Engineer: The target is DNA polymerase III subunit beta from an unclassified Treponema, possibly just one domain: MSAVQLSDKELTQVISAIRKLPQVERAVIFGSRAKGTSKRGSDVDIALFGDAVRRETVVELSNCLNEETVLPYSFDILDFAAIDNPDLIRHIERVGVLIYSKSDA

The starting nanobody is: QVQLVESGGGSVQAGGSLRLSCAASGNTSLIAAMGWFRQGPGKEREGVASINLIFGKTYYTDSVKGRFTISQDNAKNTIYLQMNSLKPEDTAMYFCAGGNGLSTGAIRPEDYDYWGRGTQVTVSS

Predicted starting complex, target first:
Amino acid sequence: MSAVQLSDKELTQVISAIRKLPQVERAVIFGSRAKGTSKRGSDVDIALFGDAVRRETVVELSNCLNEETVLPYSFDILDFAAIDNPDLIRHIERVGVLIYSKSDA
Amino acid sequence: QVQLVESGGGSVQAGGSLRLSCAASGNTSLIAAMGWFRQGPGKEREGVASINLIFGKTYYTDSVKGRFTISQDNAKNTIYLQMNSLKPEDTAMYFCAGGNGLSTGAIRPEDYDYWGRGTQVTVSS
Repeated sequence: MSAVQLSDKELTQVISAIRKLPQVERAVIFGSRAKGTSKRGSDVDIALFGDAVRRETVVELSNCLNEETVLPYSFDILDFAAIDNPDLIRHIERVGVLIYSKSDA
Repeated sequence: QVQLVESGGGSVQAGGSLRLSCAASGNTSLIAAMGWFRQGPGKEREGVASINLIFGKTYYTDSVKGRFTISQDNAKNTIYLQMNSLKPEDTAMYFCAGGNGLSTGAIRPEDYDYWGRGTQVTVSS
């Protein structure tokens, strides 16, 4: 992950948390960590893709990453289909990095 | 490991057509973007066309717009480059590239992580 500012071990922990959620078909990391620029400490932004992704899915992943892991970041989790801000959609399209796909077997 | 294998290159007279294919194999589930690049004799490698596999958006360098079409076959992990109205200036080694980043509009080599070995296209006048 050449554009992502997480260690391989850290990224593996994030992916492991995402894999527990069968509603998630793909996950994209974005924000300052996706482009190797960190203007705020600790924020990692993740967009979830999948027709079955719901608010409960987002809350569960957020709780897992922010409360249950020892990662030194705060995570902001979004359902991509629920985003109605076109600037944010374009930002994700411009800088996002695919880190998880459910069909990667 | 991701492997990209190009095919469909060859020699054609100016005005003719060729269709390139690029098949992705291996651990391909994290490929979010694919594209075609080319390098002509004595020239730098340049972007030709790209496709965002998540949103289906396509992009082209100005010199090929209207003549080349990039497309995908998701069932076969394959992209294509249909090249029509070929010109001698299109003569180059054509490379397929893939990456996990979503950015495809600038068609820049540094945005791609995986590369094929290339297929030669030669257009004679």

What does the site look like?

Analyst: It centres on the target strand from Val97 to Ser101, with neighbouring strands and helices. Numbering is sequential along each chain, without an antibody scheme. In the nanobody's CDR1, Leu30 and Ala32 rest on target Leu98. In CDR2, Ile54 meets target Arg26, and Phe55 meets target Phe49, Phe80 and Glu93. In CDR3, Asn100 and Leu102 form backbone hydrogen bonds with target Leu98 and Gly96, respectively. All structures and outcomes here come from computation rather than measurement.

Engineer: What do the nanobody mutations p.Asn27Val, p.Ala32Ile and p.Leu102Trp do?

Analyst: The predicted effect is strongly negative. Asn27 has no stable contact, but Ala32 and Leu102 already lie against the target, so larger replacements may not fit. No reliable complex emerges to confirm that.

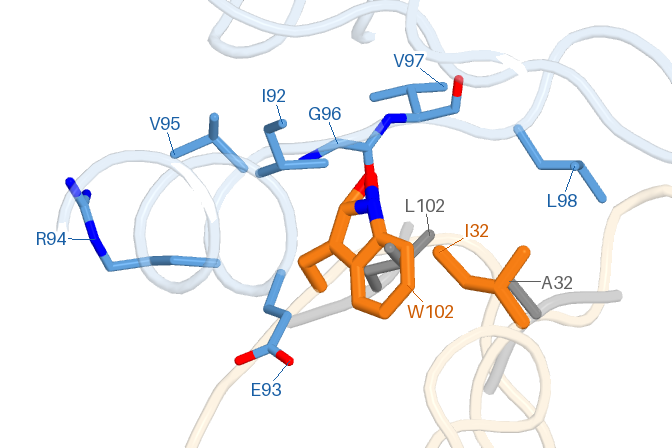
Mutations p.Leu102Trp and p.Ala32Ile beside target Ile92 to Leu98, with old side chains gray, new ones orange and target residues blue. Only one of the repeated predictions is pictured each time, with dashes for its possible hydrogen bonds; the discussion ignores those that don't recur across predictions.

Engineer: And p.Asn27Asp, p.Leu30Phe and p.Ile54Trp?

Analyst: This candidate comes out far behind in the prediction. Leu30 normally covers target Leu98, Ile99 and Tyr100. Rings there and at position 54 might crowd the interface, though the nanobody cannot be placed with confidence.

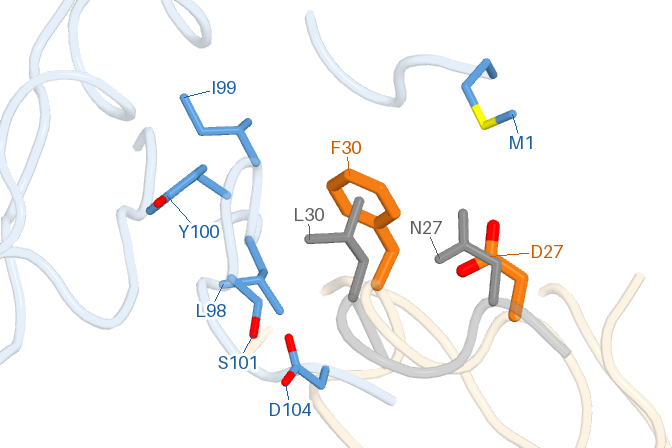
Mutations p.Leu30Phe and p.Asn27Asp, with target Leu98 to Ser101 and Asp104.

Engineer: How about p.Asn27His, p.Ser29Phe and p.Ile54Phe?

Analyst: Their predicted effect is sharply negative, so the start remains the current lead. Ser29 only grazes target Leu98 and the chain's end, where phenylalanine may lack room. Without a trustworthy structure, that is a guess.

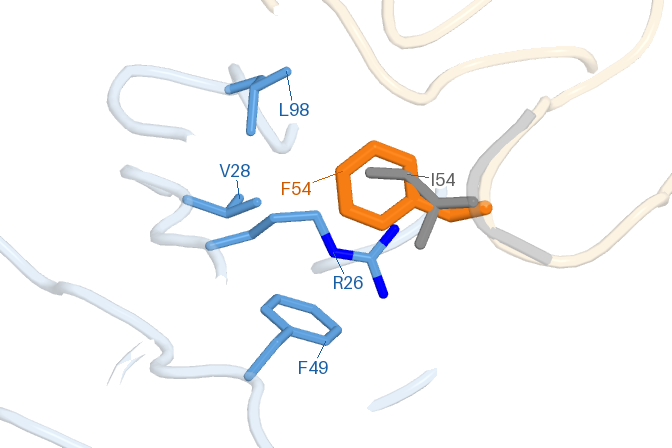
Mutation p.Ile54Phe, with target Arg26, Val28, Phe49 and Leu98.

Engineer: What about p.Gly101Arg?

Analyst: It comes out ahead in the prediction and becomes the current lead. Like glycine, arginine merely brushes target Gly96 and Val97. However, nearby Ser103 gains a backbone hydrogen bond with target Glu93 and contact with target Arg94. Replacing a flexible glycine may settle CDR3 against that helix.

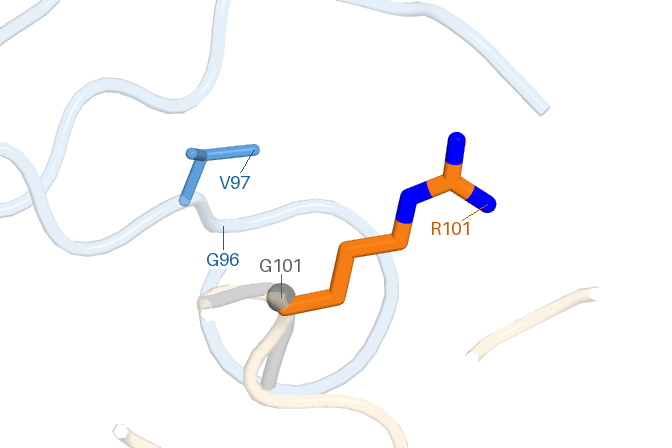
Mutation p.Gly101Arg, with target Gly96 and Val97.

Engineer: What follows from p.Phe55Tyr, p.Arg101Ala and p.Ser103Ala?

Analyst: A large negative predicted effect. Tyr55 keeps the ring's contacts and adds a hydrogen bond to target Glu93, while Ala101 stays peripheral. But Ala103 loses the backbone bond and the contact with target Arg94, and Asn100 and Leu102 leave target Val97. A looser CDR3 probably outweighs the new bond.

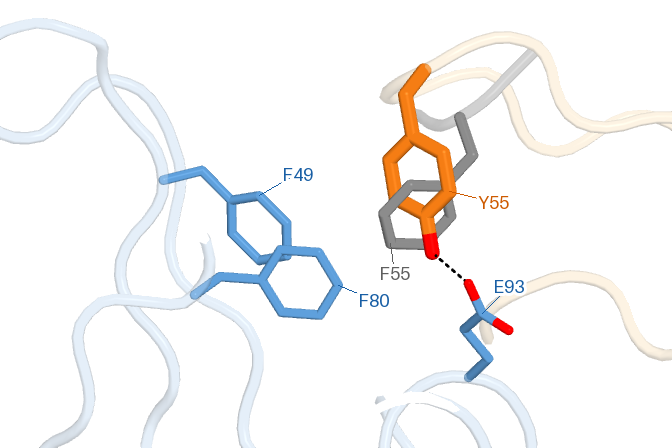
Mutation p.Phe55Tyr, with target Phe49, Phe80 and Glu93.

Engineer: And p.Ser29Pro, p.Ile54Phe and p.Phe55Leu?

Analyst: They come out behind in the prediction. Pro29 gives up serine's faint contacts, and Phe54 touches the same residues as isoleucine. Leu55 no longer reaches target Phe49, suggesting that a ring suits this aromatic patch better. CDR3 also loses packing against target Val97.

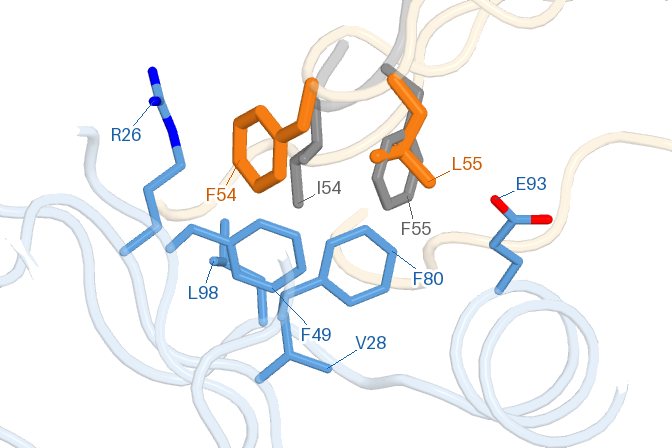
Mutations p.Ile54Phe and p.Phe55Leu, with target Arg26, Phe49, Phe80 and Leu98.

Engineer: How do p.Ser103Asp, p.Gly105Phe and p.Asp111Asn fare?

Analyst: The predicted effect is positive, and all three carry forward. Asp103 retains serine's contacts, and its negative charge may complement target Arg94. Phe105 lightly touches that arginine, which glycine does not, while position 111 stays off the target. No mutation can be credited separately.

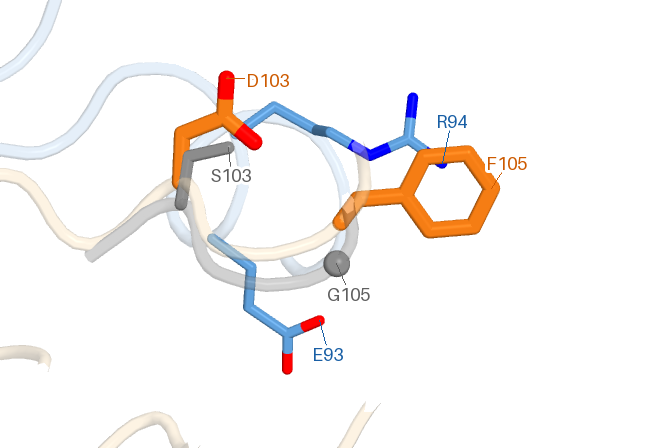
Mutations p.Ser103Asp and p.Gly105Phe, with target Glu93 and Arg94.

Engineer: What about p.Asn52Ser, p.Gly56Asp and p.Lys57Ser in CDR2?

Analyst: This candidate moves ahead in the prediction and becomes the current lead. None of the new residues steadily touches the target, and Lys57's salt bridge to target Glu93 disappears. Leu102 gains contact with target Ile92, perhaps reflecting better seating, but the contacts do not clearly explain the gain.

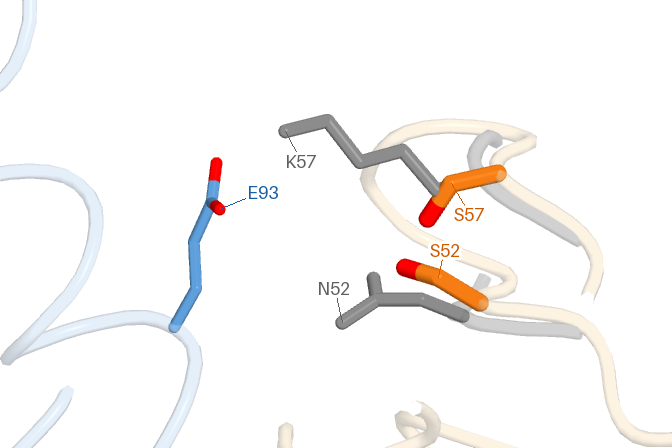
Mutations p.Lys57Ser and p.Asn52Ser, with target Glu93.

Engineer: And p.Pro109Ala?

Analyst: It comes out about level in the prediction and is not kept. Neither residue engages the target from this CDR3 position, and a new contact between Phe105 and target Glu93 brings no evident benefit.

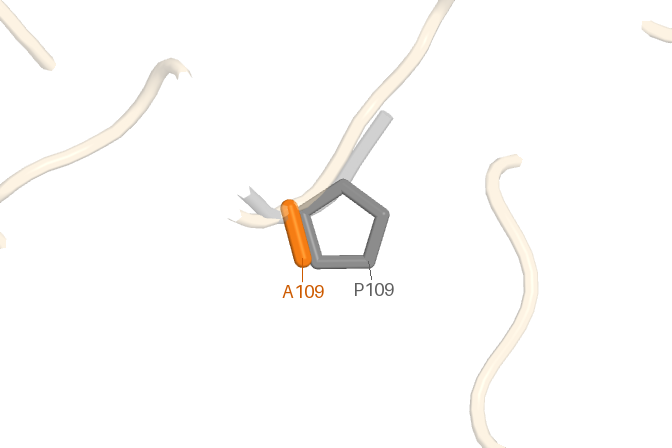
Mutation p.Pro109Ala, with no target residue close enough to draw.

Engineer: What happens with p.Ser29His, p.Leu102Trp and p.Asp103Asn?

Analyst: The predicted effect is heavily negative, with no dependable binding arrangement. In the current lead, Ser29 hydrogen-bonds to target Asp104, Asp103 holds the helix, and Leu102 nestles among target Val28, Ile92, Val97 and Leu98. Both Trp102 candidates fare badly, suggesting limited room, although neither isolates that mutation.

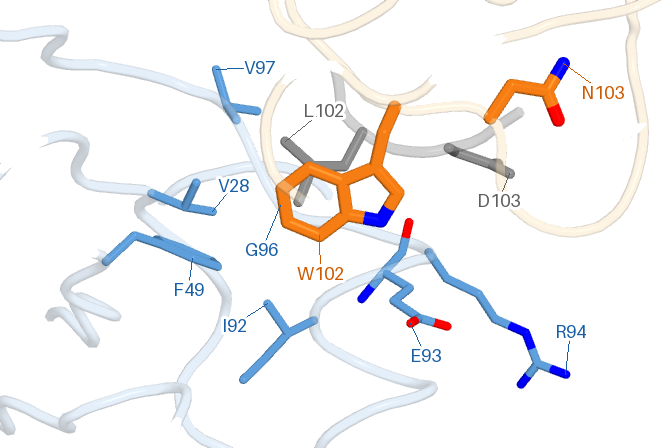
Mutations p.Leu102Trp and p.Asp103Asn, with target Val28, Ile92, Glu93 and Arg94.

Engineer: And with p.Ser29Asp, p.Arg101Pro and p.Leu102Tyr?

Analyst: The candidate falls far behind in the prediction. The nanobody shifts, and Tyr102 lies against target Val95, outside leucine's pocket. Asp29 trades target Asp104 for a backbone bond to target Ser101, while Asn100 and Asp103 lose their backbone-to-backbone bonds. Tyrosine's bulk, proline's rigidity and repulsion between aspartates could all contribute.

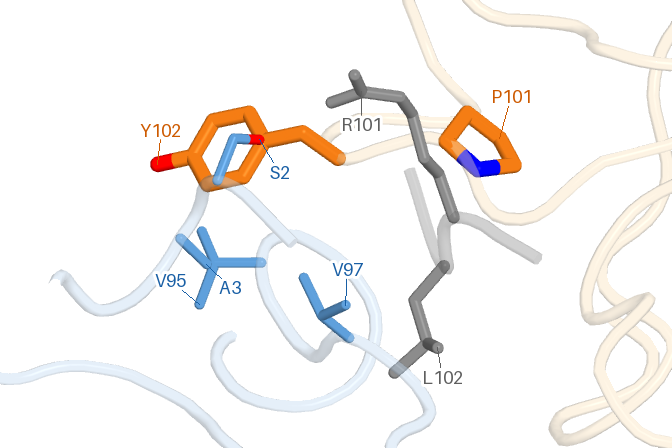
Mutations p.Leu102Tyr and p.Arg101Pro near target Ala3, Val95 and Val97, with the old binder overlaid on the new pose.

Engineer: How about p.Ile54Asp, p.Phe55Ile and p.Leu102Met?

Analyst: Together they have a strongly negative predicted effect. Asp54 gains a salt bridge with target Arg26, but Ile55 loses target Phe49, and Met102 keeps its backbone bond while losing target Ile92, Val97 and Leu98. The charge pair apparently cannot replace that hydrophobic packing.

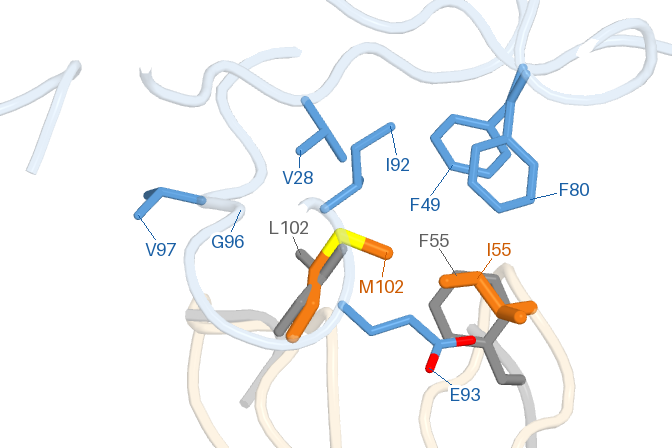
Mutations p.Leu102Met and p.Phe55Ile, with target Val28, Phe49, Phe80 and Ile92.

Engineer: What does p.Ala106Gly do?

Analyst: Its predicted effect is roughly neutral, so the current lead stands. This CDR3 position has no lasting target contact either way, and Ile54's added contact with target Phe49 seems to matter little.

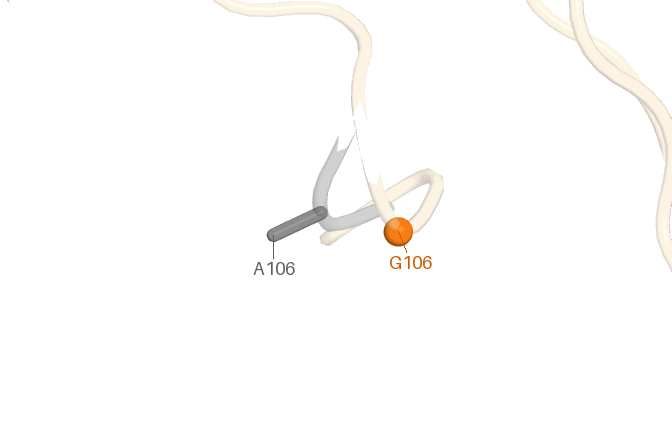
Mutation p.Ala106Gly, with no target residue within drawing range.

Engineer: And p.Asn27Arg, p.Asn100Ile and p.Arg101Ile?

Analyst: The prediction puts them far behind. Arg27 turns a glancing contact with target Asp104 into a salt bridge, and Ile100 preserves asparagine's contacts. But Ile101 now meets target Ala3, Leu102 loses target Ile92, and Asp103 loses its backbone bond. Adjacent branched side chains may distort CDR3.

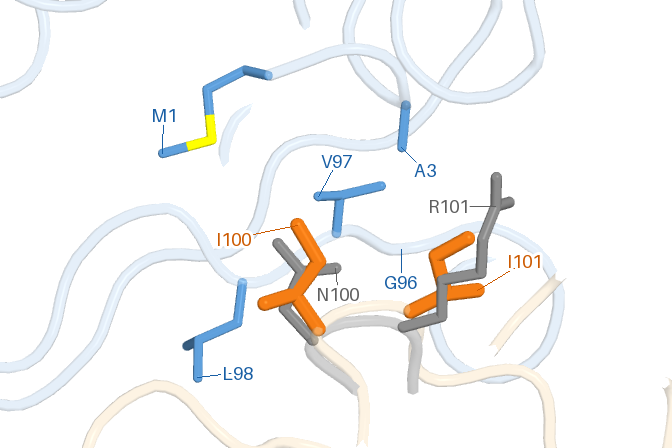
Mutations p.Asn100Ile and p.Arg101Ile, with target Ala3 and Gly96 to Leu98.

Engineer: What about p.Asn27His, p.Ala32Ser and p.Asn100Phe?

Analyst: The predicted effect is large and negative. His27 makes no stable contact, and Ser32 still meets target Leu98, bringing a polar group to a hydrophobic neighbour. Phe100 keeps the backbone bond but leaves target Val97, and Leu102 loses target Ile92. Poorer packing is a plausible cause.

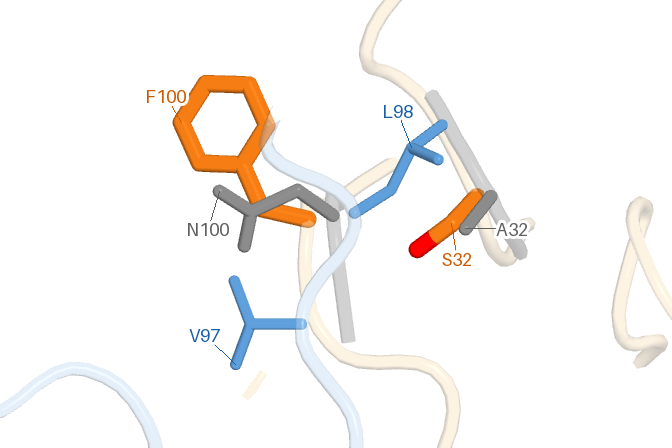
Mutations p.Asn100Phe and p.Ala32Ser, with target Val97 and Leu98.

Engineer: How do p.Asn100Phe, p.Arg101Val and p.Asp103Glu fare?

Analyst: They come out far behind in the prediction. Phe100 swaps target Val97 for target Met1, Val101 stays peripheral, and Glu103 retains aspartate's contacts, but Phe105 leaves target Arg94. The backbone bonds survive, which suggests they are not sufficient alone.

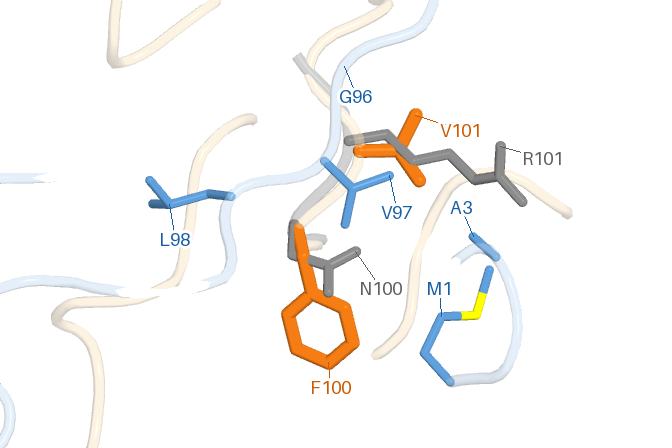
Mutations p.Asn100Phe and p.Arg101Val, with target Met1, Ala3, Val97 and Leu98.

Engineer: Which design is best overall?

Analyst: The one combining p.Asn52Ser, p.Gly56Asp, p.Lys57Ser, p.Gly101Arg, p.Ser103Asp, p.Gly105Phe and p.Asp111Asn. It is far ahead of the start in the prediction, with a confidently modelled interface: QVQLVESGGGSVQAGGSLRLSCAASGNTSLIAAMGWFRQGPGKEREGVASISLIFDSTYYTDSVKGRFTISQDNAKNTIYLQMNSLKPEDTAMYFCAGGNRLDTFAIRPENYDYWGRGTQVTVSS

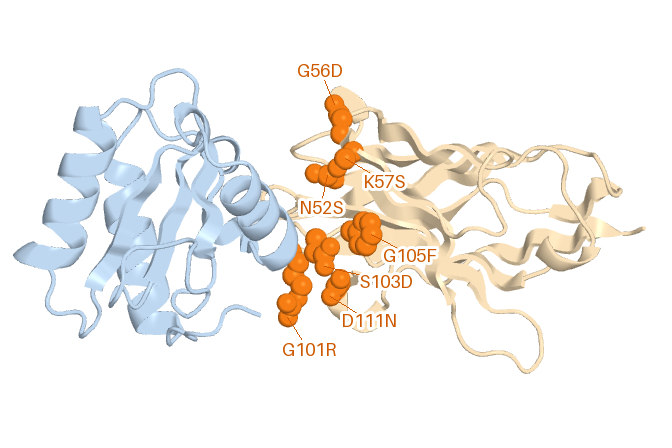
The whole final complex, with the target pale blue, the binder pale orange and side chains that differ from the start as orange spheres.

Engineer: So what does this target want from a binder?

Analyst: The predictions favor a CDR3 whose backbone bonds to target Leu98, Gly96 and Glu93 through Asn100, Leu102 and Asp103. Leucine suits the hydrophobic pocket, while Asp103 and Phe105 lie against target Arg94. Arg101, the only gain isolated to one mutation, probably helps by shaping the loop.

Elsewhere they favor aromatic Phe55 against target Phe49 and Phe80, aliphatic Leu30 and small Ala32 on the strand, Ile54 beside target Arg26, and small, polar Ser29 by target Asp104. The warnings come from combined mutations, so they are tentative: avoid rings at nanobody positions 100 and 102, aliphatic replacements at 55, and new salt bridges or hydrogen bonds that come with a poorer CDR3 fit.